Designing a nanobody against a MerR-type helix-turn-helix protein

A tryptophan in a helix near the C terminus is the most distinctive residue of this site, which also takes in strand and loop residues. The target is an HTH merR-type domain-containing protein from Rhodobacterales, possibly just one domain of it, and the binder is a nanobody (VHH).

Target sequence: MSKHPPITAERFDQTFMATEKLWGLEAIAAACGVSVQTVRRWHRQGLAPITKPDGKRFFAFRSEIINWLKGN

Starting nanobody: QVQLVESGGGLVQPGGSLRLSCVDSRSLSDVLLANWYRQAPGKERELVAALYSRGNTIYADSVKGRFTISRDNAKNTVYLQMRDLKPEDTAVYYCNLPRRILGVPAPWGQGTQVTVSS

Predicted starting complex, target first:
């Protein structure tokens, strides 16, 4: 196995998409593997650690929402 | 009785400080998200601050640098420390503590009035 395995487009995308702060329904939905409508419902019902700190965009911390998804 | 109670509001001059408290009869250990919201007359309820279960915080832009959310698990209490208060901070402040176990929205309390006026 090489010291520096080749970077593929998929691996490169995964590296840059693993940010802690998730702004917007699309980013949150992608991180959770669900539809944007599911994320909107989660927020409305208070079921997930999602907020709207600017009154406009939905926001989540990746570590918090992944922990929530794992049942922790 | 299973209800949360907000307190610590009052009348304060611009530039003043207040510390709001949110006390729940139950342990905070299963609280998913500790929220403070506020609602001024004629406006929608808006998020002010949130404290996540892993310790991350987020604040509304209008209160960043002036408000600090915290919790004391031994006292089952969530705090909102407000400094440099402004007339636009005048509102009823509500605490809301969604819990993982319940799977439903946490009920809202009656709130505590904060009035910032000369």
């Amino acid at each position: 196995m090489s010291k520096h395995p080749p970077i593929t487009a998929e691996r490169f995308d995964q590296t840059f998409m693993a940010t802690e702060k998730l702004w917007g329904l699309e980013a949150i939905a992608a991180a959770c593997g669900v539809s944007v409508q599911t994320v909107r419902r989660w927020h409305r019902q208070g079921l997930a650690p999602i907020t709207k700190p600017d009154g406009k965009r939905f926001f989540a911390f990746r570590s918090e929402i992944i922990n929530w998804l794992k049942g922790n | 009785q299973v209800q949360l109670v907000e307190s610590g509001g009052g009348l304060v001059q611009p530039g003043g400080s207040l510390r709001l408290s949110c006390v729940d009869s139950r342990s905070l250990s299963d609280v998913l998200l500790a929220n403070w919201y506020r609602q001024a007359p004629g406006k929608e309820r808006e998020l002010v601050a949130a404290l996540y279960s892993r310790g991350n915080t987020i604040y509304a832009d209008s209160v960043k640098g002036r408000f600090t959310i915290s919790r004391d698990n031994a006292k089952n209490t969530v705090y909102l420390q407000m400094r440099d208060l402004k007339p636009e901070d005048t509102a009823v402040y509500y605490c809301n503590l969604p819990r993982r176990i319940l799977g439903v929205p946490a009920p809202w309390g009656q709130g505590t009035q904060v009035t910032v006026s000369s």

All the structures and binding effects here are computed, and none has been measured. Numbering runs sequentially along each chain and does not follow an antibody scheme. Each mutant is made from and compared with the parent, meaning the best design so far.

1. L32F puts an aromatic ring in the binder's CDR1. The starting design has no reliably modelled position on the target, so the leucine has no contacts to report. Predicted affinity is higher, and this mutant becomes the parent. F32 sits against target L47, A48, P49 and W68. These form a hydrophobic patch, which a broad, flat ring probably covers better than leucine does.

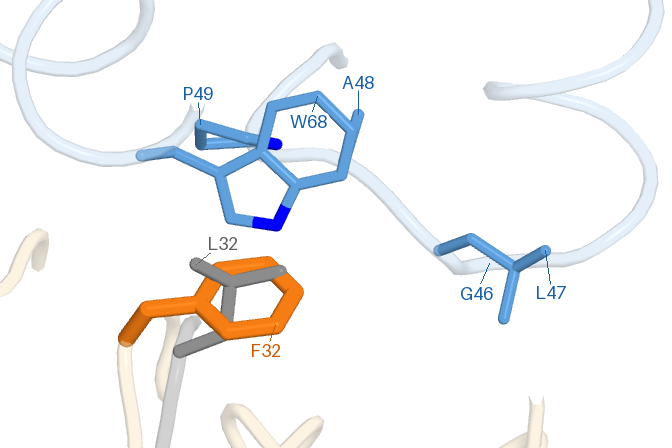
L32F beside target G46, L47, A48, P49 and W68, with the old side chain in gray, the new one in orange and target residues in blue. Each close-up shows one of several predicted models, with close polar atoms joined by dashes; the text counts only contacts that most of the models share.

2. Y52N changes a CDR2 tyrosine that lies against target P49, F61 and E64 and hydrogen bonds to target T51. The mutant has far lower predicted affinity and is dropped. No dependable complex emerges. Asparagine can still make hydrogen bonds, but it is probably too small and polar to stand in for the ring.

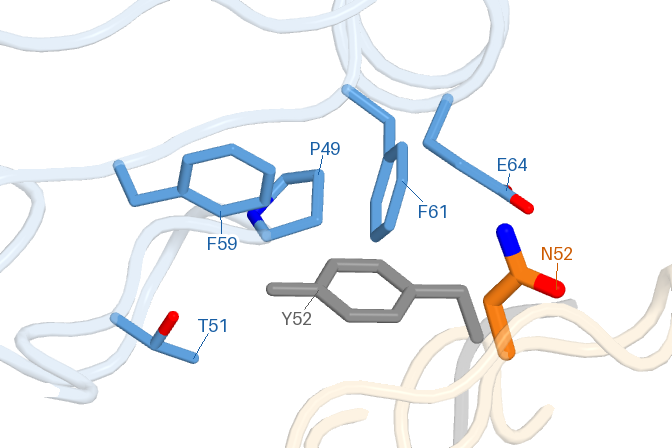
Y52N laid onto the parent's pose, with target P49, T51, F59, F61 and E64.

3. V104I enlarges a CDR3 valine that only grazes target L47. Predicted affinity is about the same, so the parent keeps valine. Isoleucine makes the same glancing contact, which suggests that the extra methyl group has no pocket to fill.

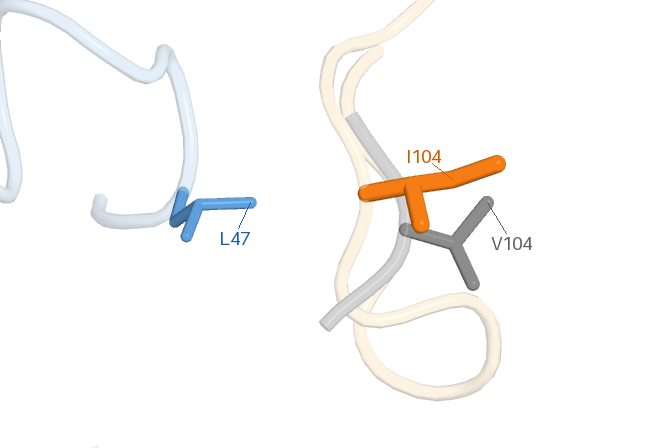
V104I next to target L47.

4. F32Q+Y52D replaces two binder rings with polar side chains. F32 rests on target L47, A48, P49 and W68, while Y52 meets target P49, F61 and E64 and hydrogen bonds to T51. Together the replacements give far lower predicted affinity, and neither is kept. The nanobody can no longer be placed with confidence. Loss of nonpolar packing around target P49 is a likely cause, though this mutant cannot divide the cost between the two changes.

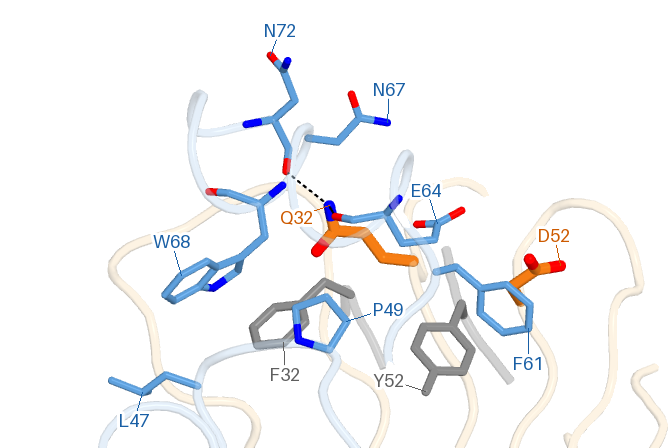
F32Q+Y52D with target L47, P49, F61, E64, N67, W68 and N72.

5. G103K adds a long, positive side chain to CDR3, where glycine brushes target L47. There is no real change in predicted affinity, and the parent stands. The lysine also just brushes that leucine. Elsewhere, a backbone hydrogen bond appears between binder S53 and target E64, a reminder that an added contact need not bring a net gain.

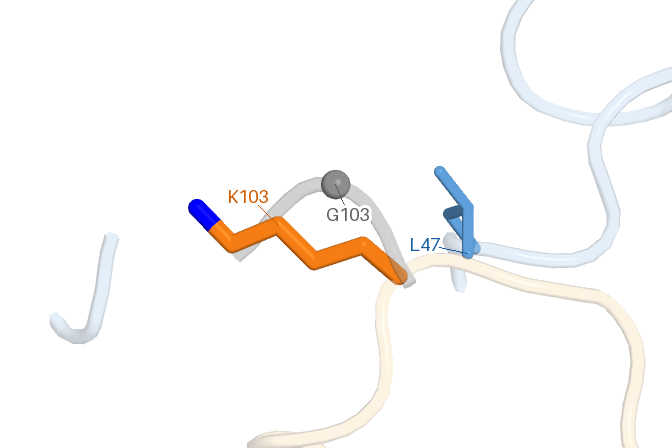
G103K next to target L47.

6. R54F exchanges a CDR2 arginine that rests on target S63 and E64 and has a backbone hydrogen bond with E64. Predicted affinity comes out about level, so arginine stays. The phenylalanine preserves those contacts and reaches target N67. Binder S53 also gains a backbone hydrogen bond to E64, but the binder's framework L47 loses its packing against target P53. The gains and the loss may cancel.

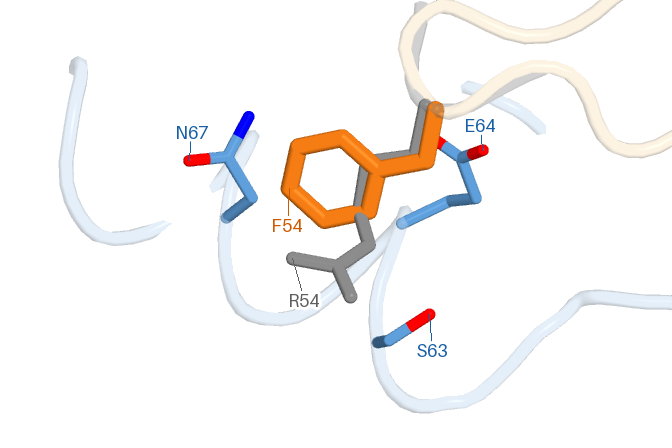
R54F with target S63, E64 and N67.

7. Y52F removes only the hydroxyl from the binder tyrosine that contacts target P49, F61 and E64 and hydrogen bonds to T51. Predicted affinity is lower, and the parent is unchanged. The binding mode becomes uncertain. In this parent the bond to T51 may help seat the loop, while the milder penalty compared with asparagine suggests that the ring has value of its own.

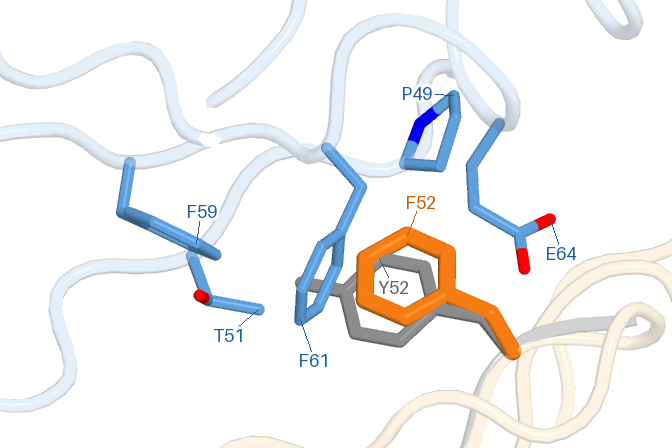
Y52F laid onto the parent's pose, with target P49, T51, F59, F61 and E64.

8. I58R puts a charge on a CDR2 position where isoleucine lies against target P53 and F59. The result is lower predicted affinity, so isoleucine is retained. There is no trustworthy placement from which to read new contacts. Proline and phenylalanine offer a nonpolar surface, which probably suits a compact hydrophobic side chain better than a long, charged one.

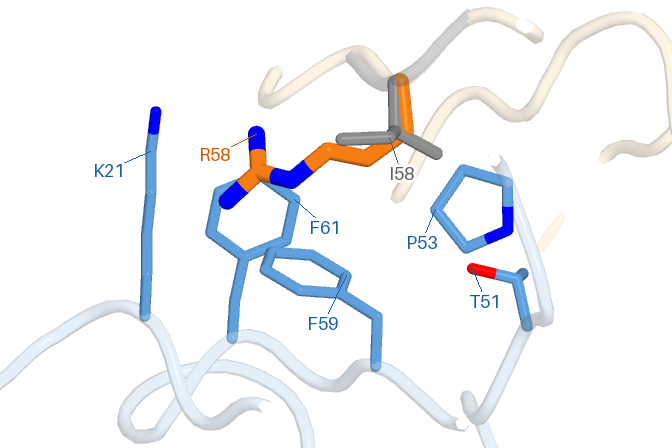
I58R laid onto the parent's pose, with target K21, T51, P53, F59 and F61.

9. Y52Q puts glutamine in place of the binder tyrosine that packs with target P49, F61 and E64 and bonds to T51. Predicted affinity is far lower, and the mutant is discarded. Again the complex is poorly defined. Glutamine reaches farther than asparagine yet also fares badly, so what is missing is probably the flat aromatic surface.

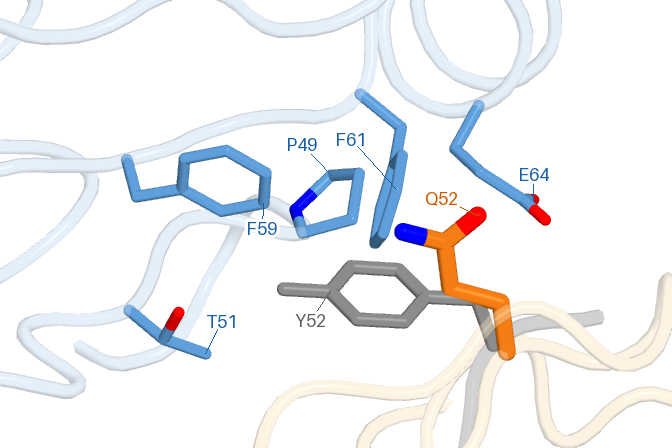
Y52Q laid onto the parent's pose, with target P49, T51, F59, F61 and E64.

10. N56K alters a CDR2 asparagine that touches target F61 and hydrogen bonds to target E64. With lysine, predicted affinity is far lower, and the parent keeps asparagine. The mutant has no well-defined docking position. A positive charge near a glutamate looks attractive on paper, but this spot seems to depend on the length and hydrogen-bond geometry of the short amide.

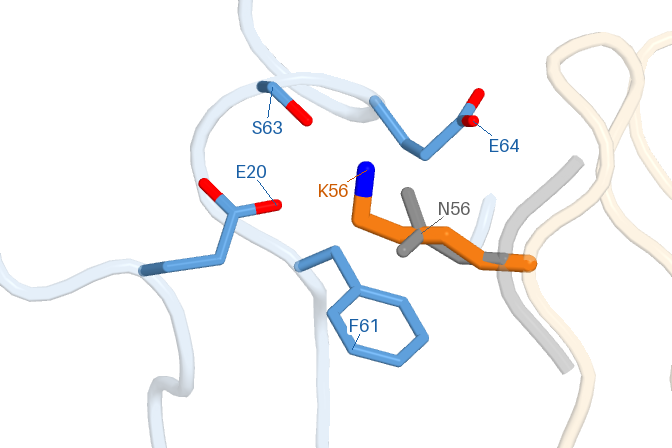
N56K with target E20, F61, S63 and E64.

11. F32D substitutes an acid for the binder ring that covers target L47, A48, P49 and W68. This mutant is lower in predicted affinity and is set aside. Its position on the target is unresolved. Aspartate offers little nonpolar surface and is costly to strip of water, which probably makes it a poor partner for this patch.

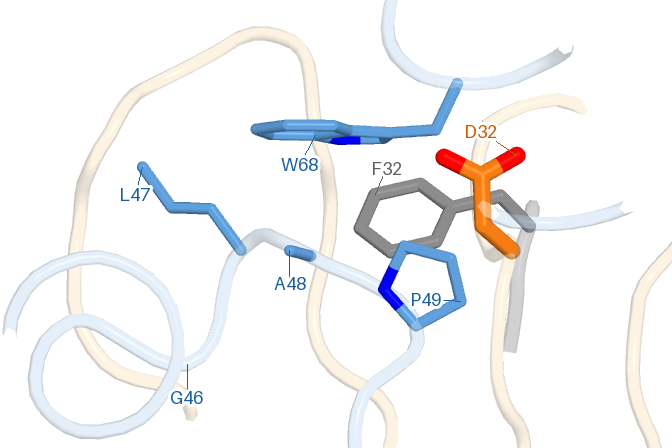
F32D with target G46, L47, A48, P49 and W68.

12. L33M changes the next residue along CDR1, a leucine in contact with target T51. Predicted affinity is higher, and the new parent carries L32F+L33M. Methionine keeps the T51 contact and also reaches target P49. Its unbranched, flexible chain probably fits against the proline in a way that branched leucine cannot.

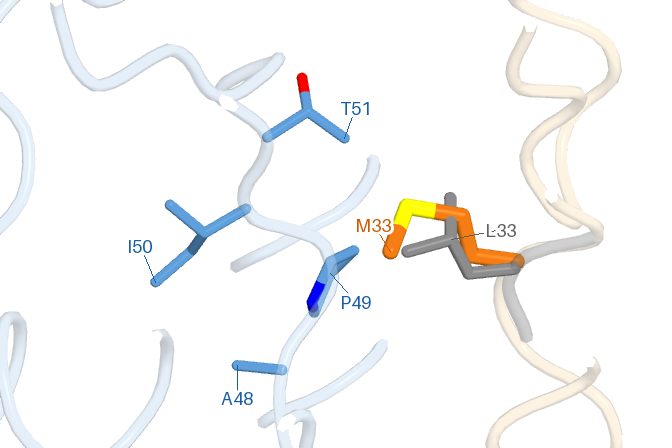
L33M with target A48, P49, I50 and T51.

13. Y52F+S53R changes adjacent CDR2 residues. Y52 lies on target P49, F61 and E64 and hydrogen bonds to T51, while S53 hydrogen bonds to target E64. The pair gives far higher predicted affinity, and both replacements enter the parent. F52 keeps the ring's packing without the T51 bond, R53 lies against target N72, and binder M33 loses its contact with T51. The new reach to N72 may help, but S53R is never tried alone. Y52F was unfavorable in mutant 7, which had neither M33 nor R53, so its effect appears to depend on its neighbors, and the credit belongs to the combination.

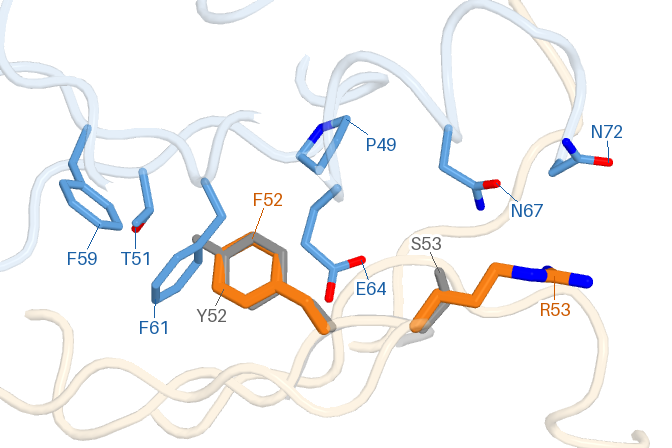
Y52F+S53R with target P49, T51, F59, F61, E64, N67 and N72.

14. M33L restores the original CDR1 leucine where methionine now rests on target P49. Predicted affinity is far lower, so methionine stays. The leucine only skims target P49 and I50. This single replacement shows that M33 still matters without its T51 contact, and it supports the idea that a close fit to the proline is what counts.

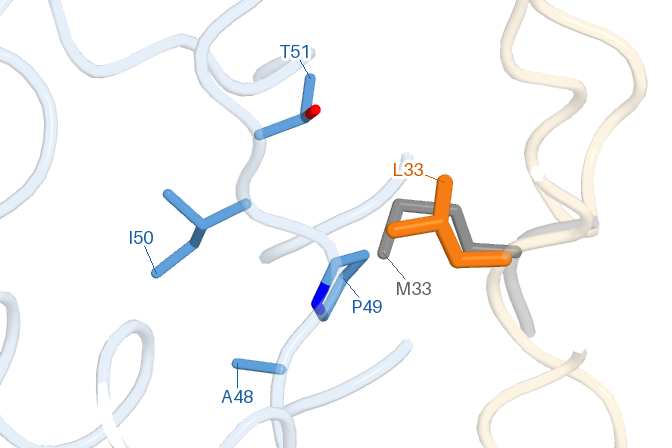
M33L with target A48, P49, I50 and T51.

15. R54L replaces the CDR2 arginine, which in this parent contacts target S63, E64 and N67 and has a backbone hydrogen bond with E64. Leucine gives higher predicted affinity and is carried forward. It has the same partners and the same backbone bond, so the contacts do not explain the gain. Perhaps a compact side chain settles on the helix at less cost than a flexible arginine. Hydrophobicity alone is a doubtful explanation, since phenylalanine made no clear difference in an earlier parent.

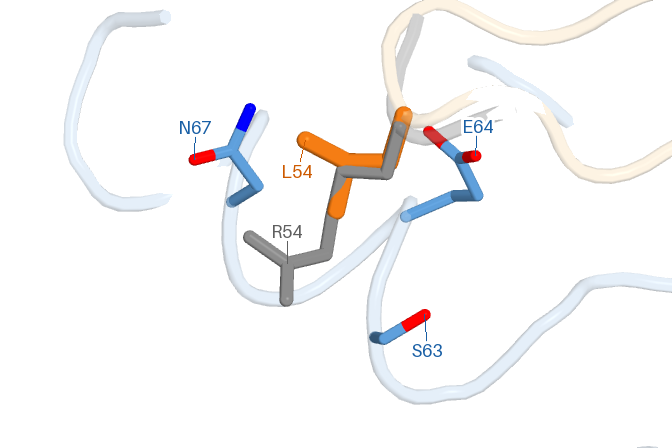
R54L with target S63, E64 and N67.

16. R53Y puts a ring in place of the binder arginine that lies against target N72 and, in the current parent, has a backbone hydrogen bond with target E64. Predicted affinity ends up far lower, and arginine is retained. Tyrosine loses both interactions and is left with a faint contact to E64. Its rigid ring probably cannot follow the arginine's path to N72 and may shift the loop.

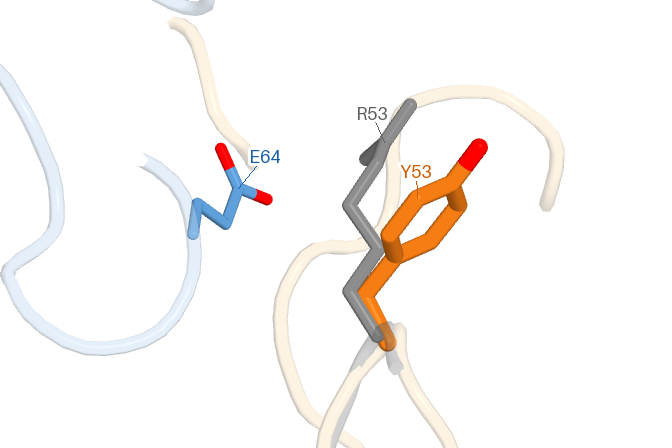
R53Y near target E64, with the parent laid onto the mutant's pose.

17. N56V removes the amide from a binder residue that now packs against target F61 and E64, hydrogen bonds to S63 and E64, and has a backbone bond with E64 as well. The mutant's predicted affinity is far lower, leaving the parent as it is. Valine still touches F61 and E64, but the hydrogen bonds are gone. Taken with the lysine result, this points to a need for precisely placed polar groups.

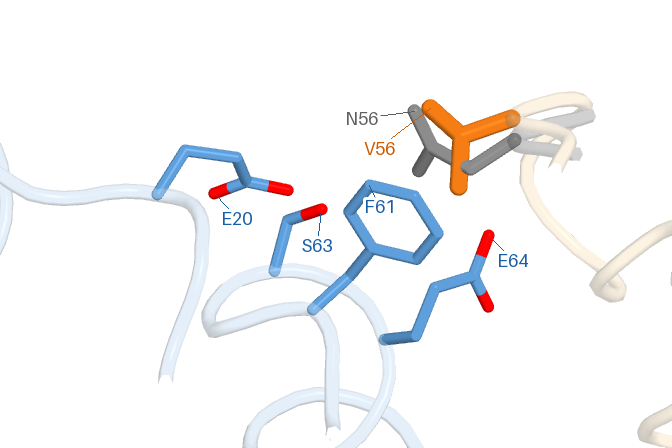
N56V with target E20, F61, S63 and E64.

18. T57R+P105I combines a replacement in CDR2 with one in CDR3. T57 has only marginal contact with target F61, as P105 does with target Q45. Predicted affinity hardly moves, and neither replacement is adopted. R57 remains at the fringe of F61, and I105 has no consistent contact with the target. Both positions appear peripheral, although opposing effects cannot be excluded.

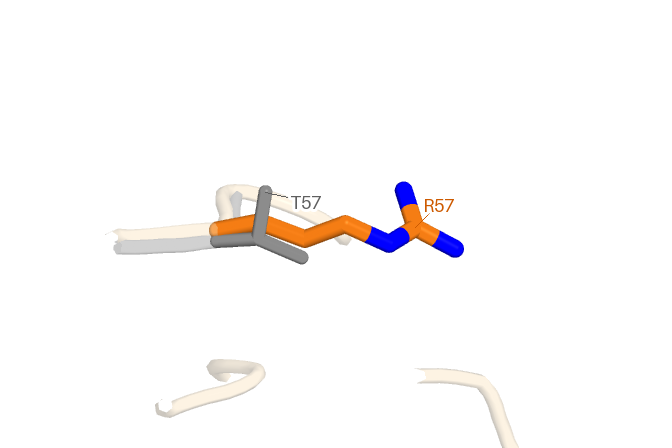
T57R, with no target residue close enough to be drawn.

19. P105L changes just the CDR3 proline that grazes target Q45. Predicted affinity is essentially unchanged, so proline stays. Leucine does make fuller contact with Q45, but a nonpolar side chain probably gains little from a polar partner at the edge of the site.

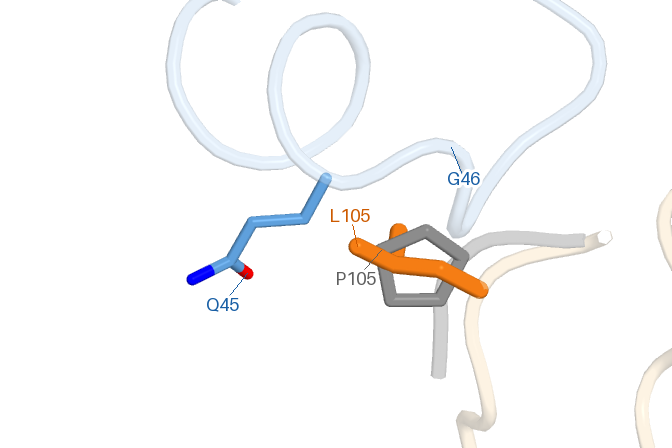
P105L with target Q45 and G46.

The best design overall is mutant 15, which carries L32F+L33M+Y52F+S53R+R54L. Its predicted affinity is far higher than that of the starting nanobody, and its interface is modelled with confidence.

Final nanobody: QVQLVESGGGLVQPGGSLRLSCVDSRSLSDVFMANWYRQAPGKERELVAALFRLGNTIYADSVKGRFTISRDNAKNTVYLQMRDLKPEDTAVYYCNLPRRILGVPAPWGQGTQVTVSS

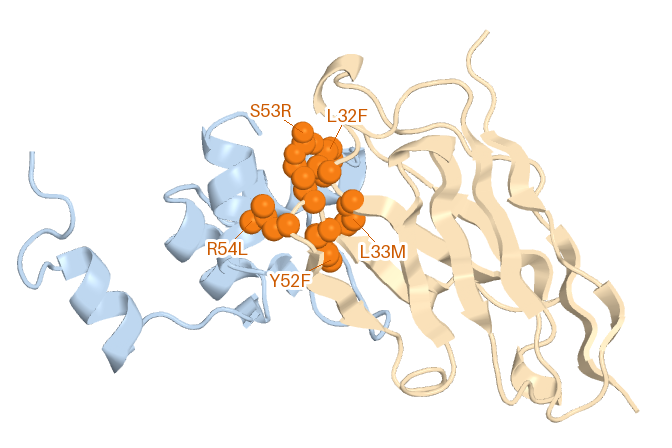
The whole final complex, with the target in pale blue, the binder in pale orange and the side chains that differ from the start as orange spheres.

The predictions favor a binder that surrounds target P49 with well-fitted nonpolar side chains. In CDR1, that means phenylalanine at 32, which also covers target L47, A48 and W68, and flexible methionine at 33. In CDR2, it means an aromatic ring at 52 spanning target P49 and F61, with phenylalanine favored in the company of binder M33 and R53. Binder I58 extends the hydrophobic contact over target P53, F59 and F61.

Around target E64, the predictions favor a mix of hydrogen bonds and packing. Binder N56 supplies a short amide for target S63 and E64. Arginine at 53 reaches target N72, leucine at 54 rests on the helix, and both have backbone bonds with E64. The final model also has the binder's framework L47 against target T51 and P53, and binder R100 against target W68, G71 and N72, with a hydrogen bond to the W68 backbone. Neither of these two positions is varied, so their preferences are unknown.

The replacements tried at binder positions 57 and 103 to 105 do little for predicted affinity. What the predictions disfavor is an acid at 32, leucine at 33, a polar side chain without a ring at 52, tyrosine at 53, lysine or valine at 56, and arginine at 58.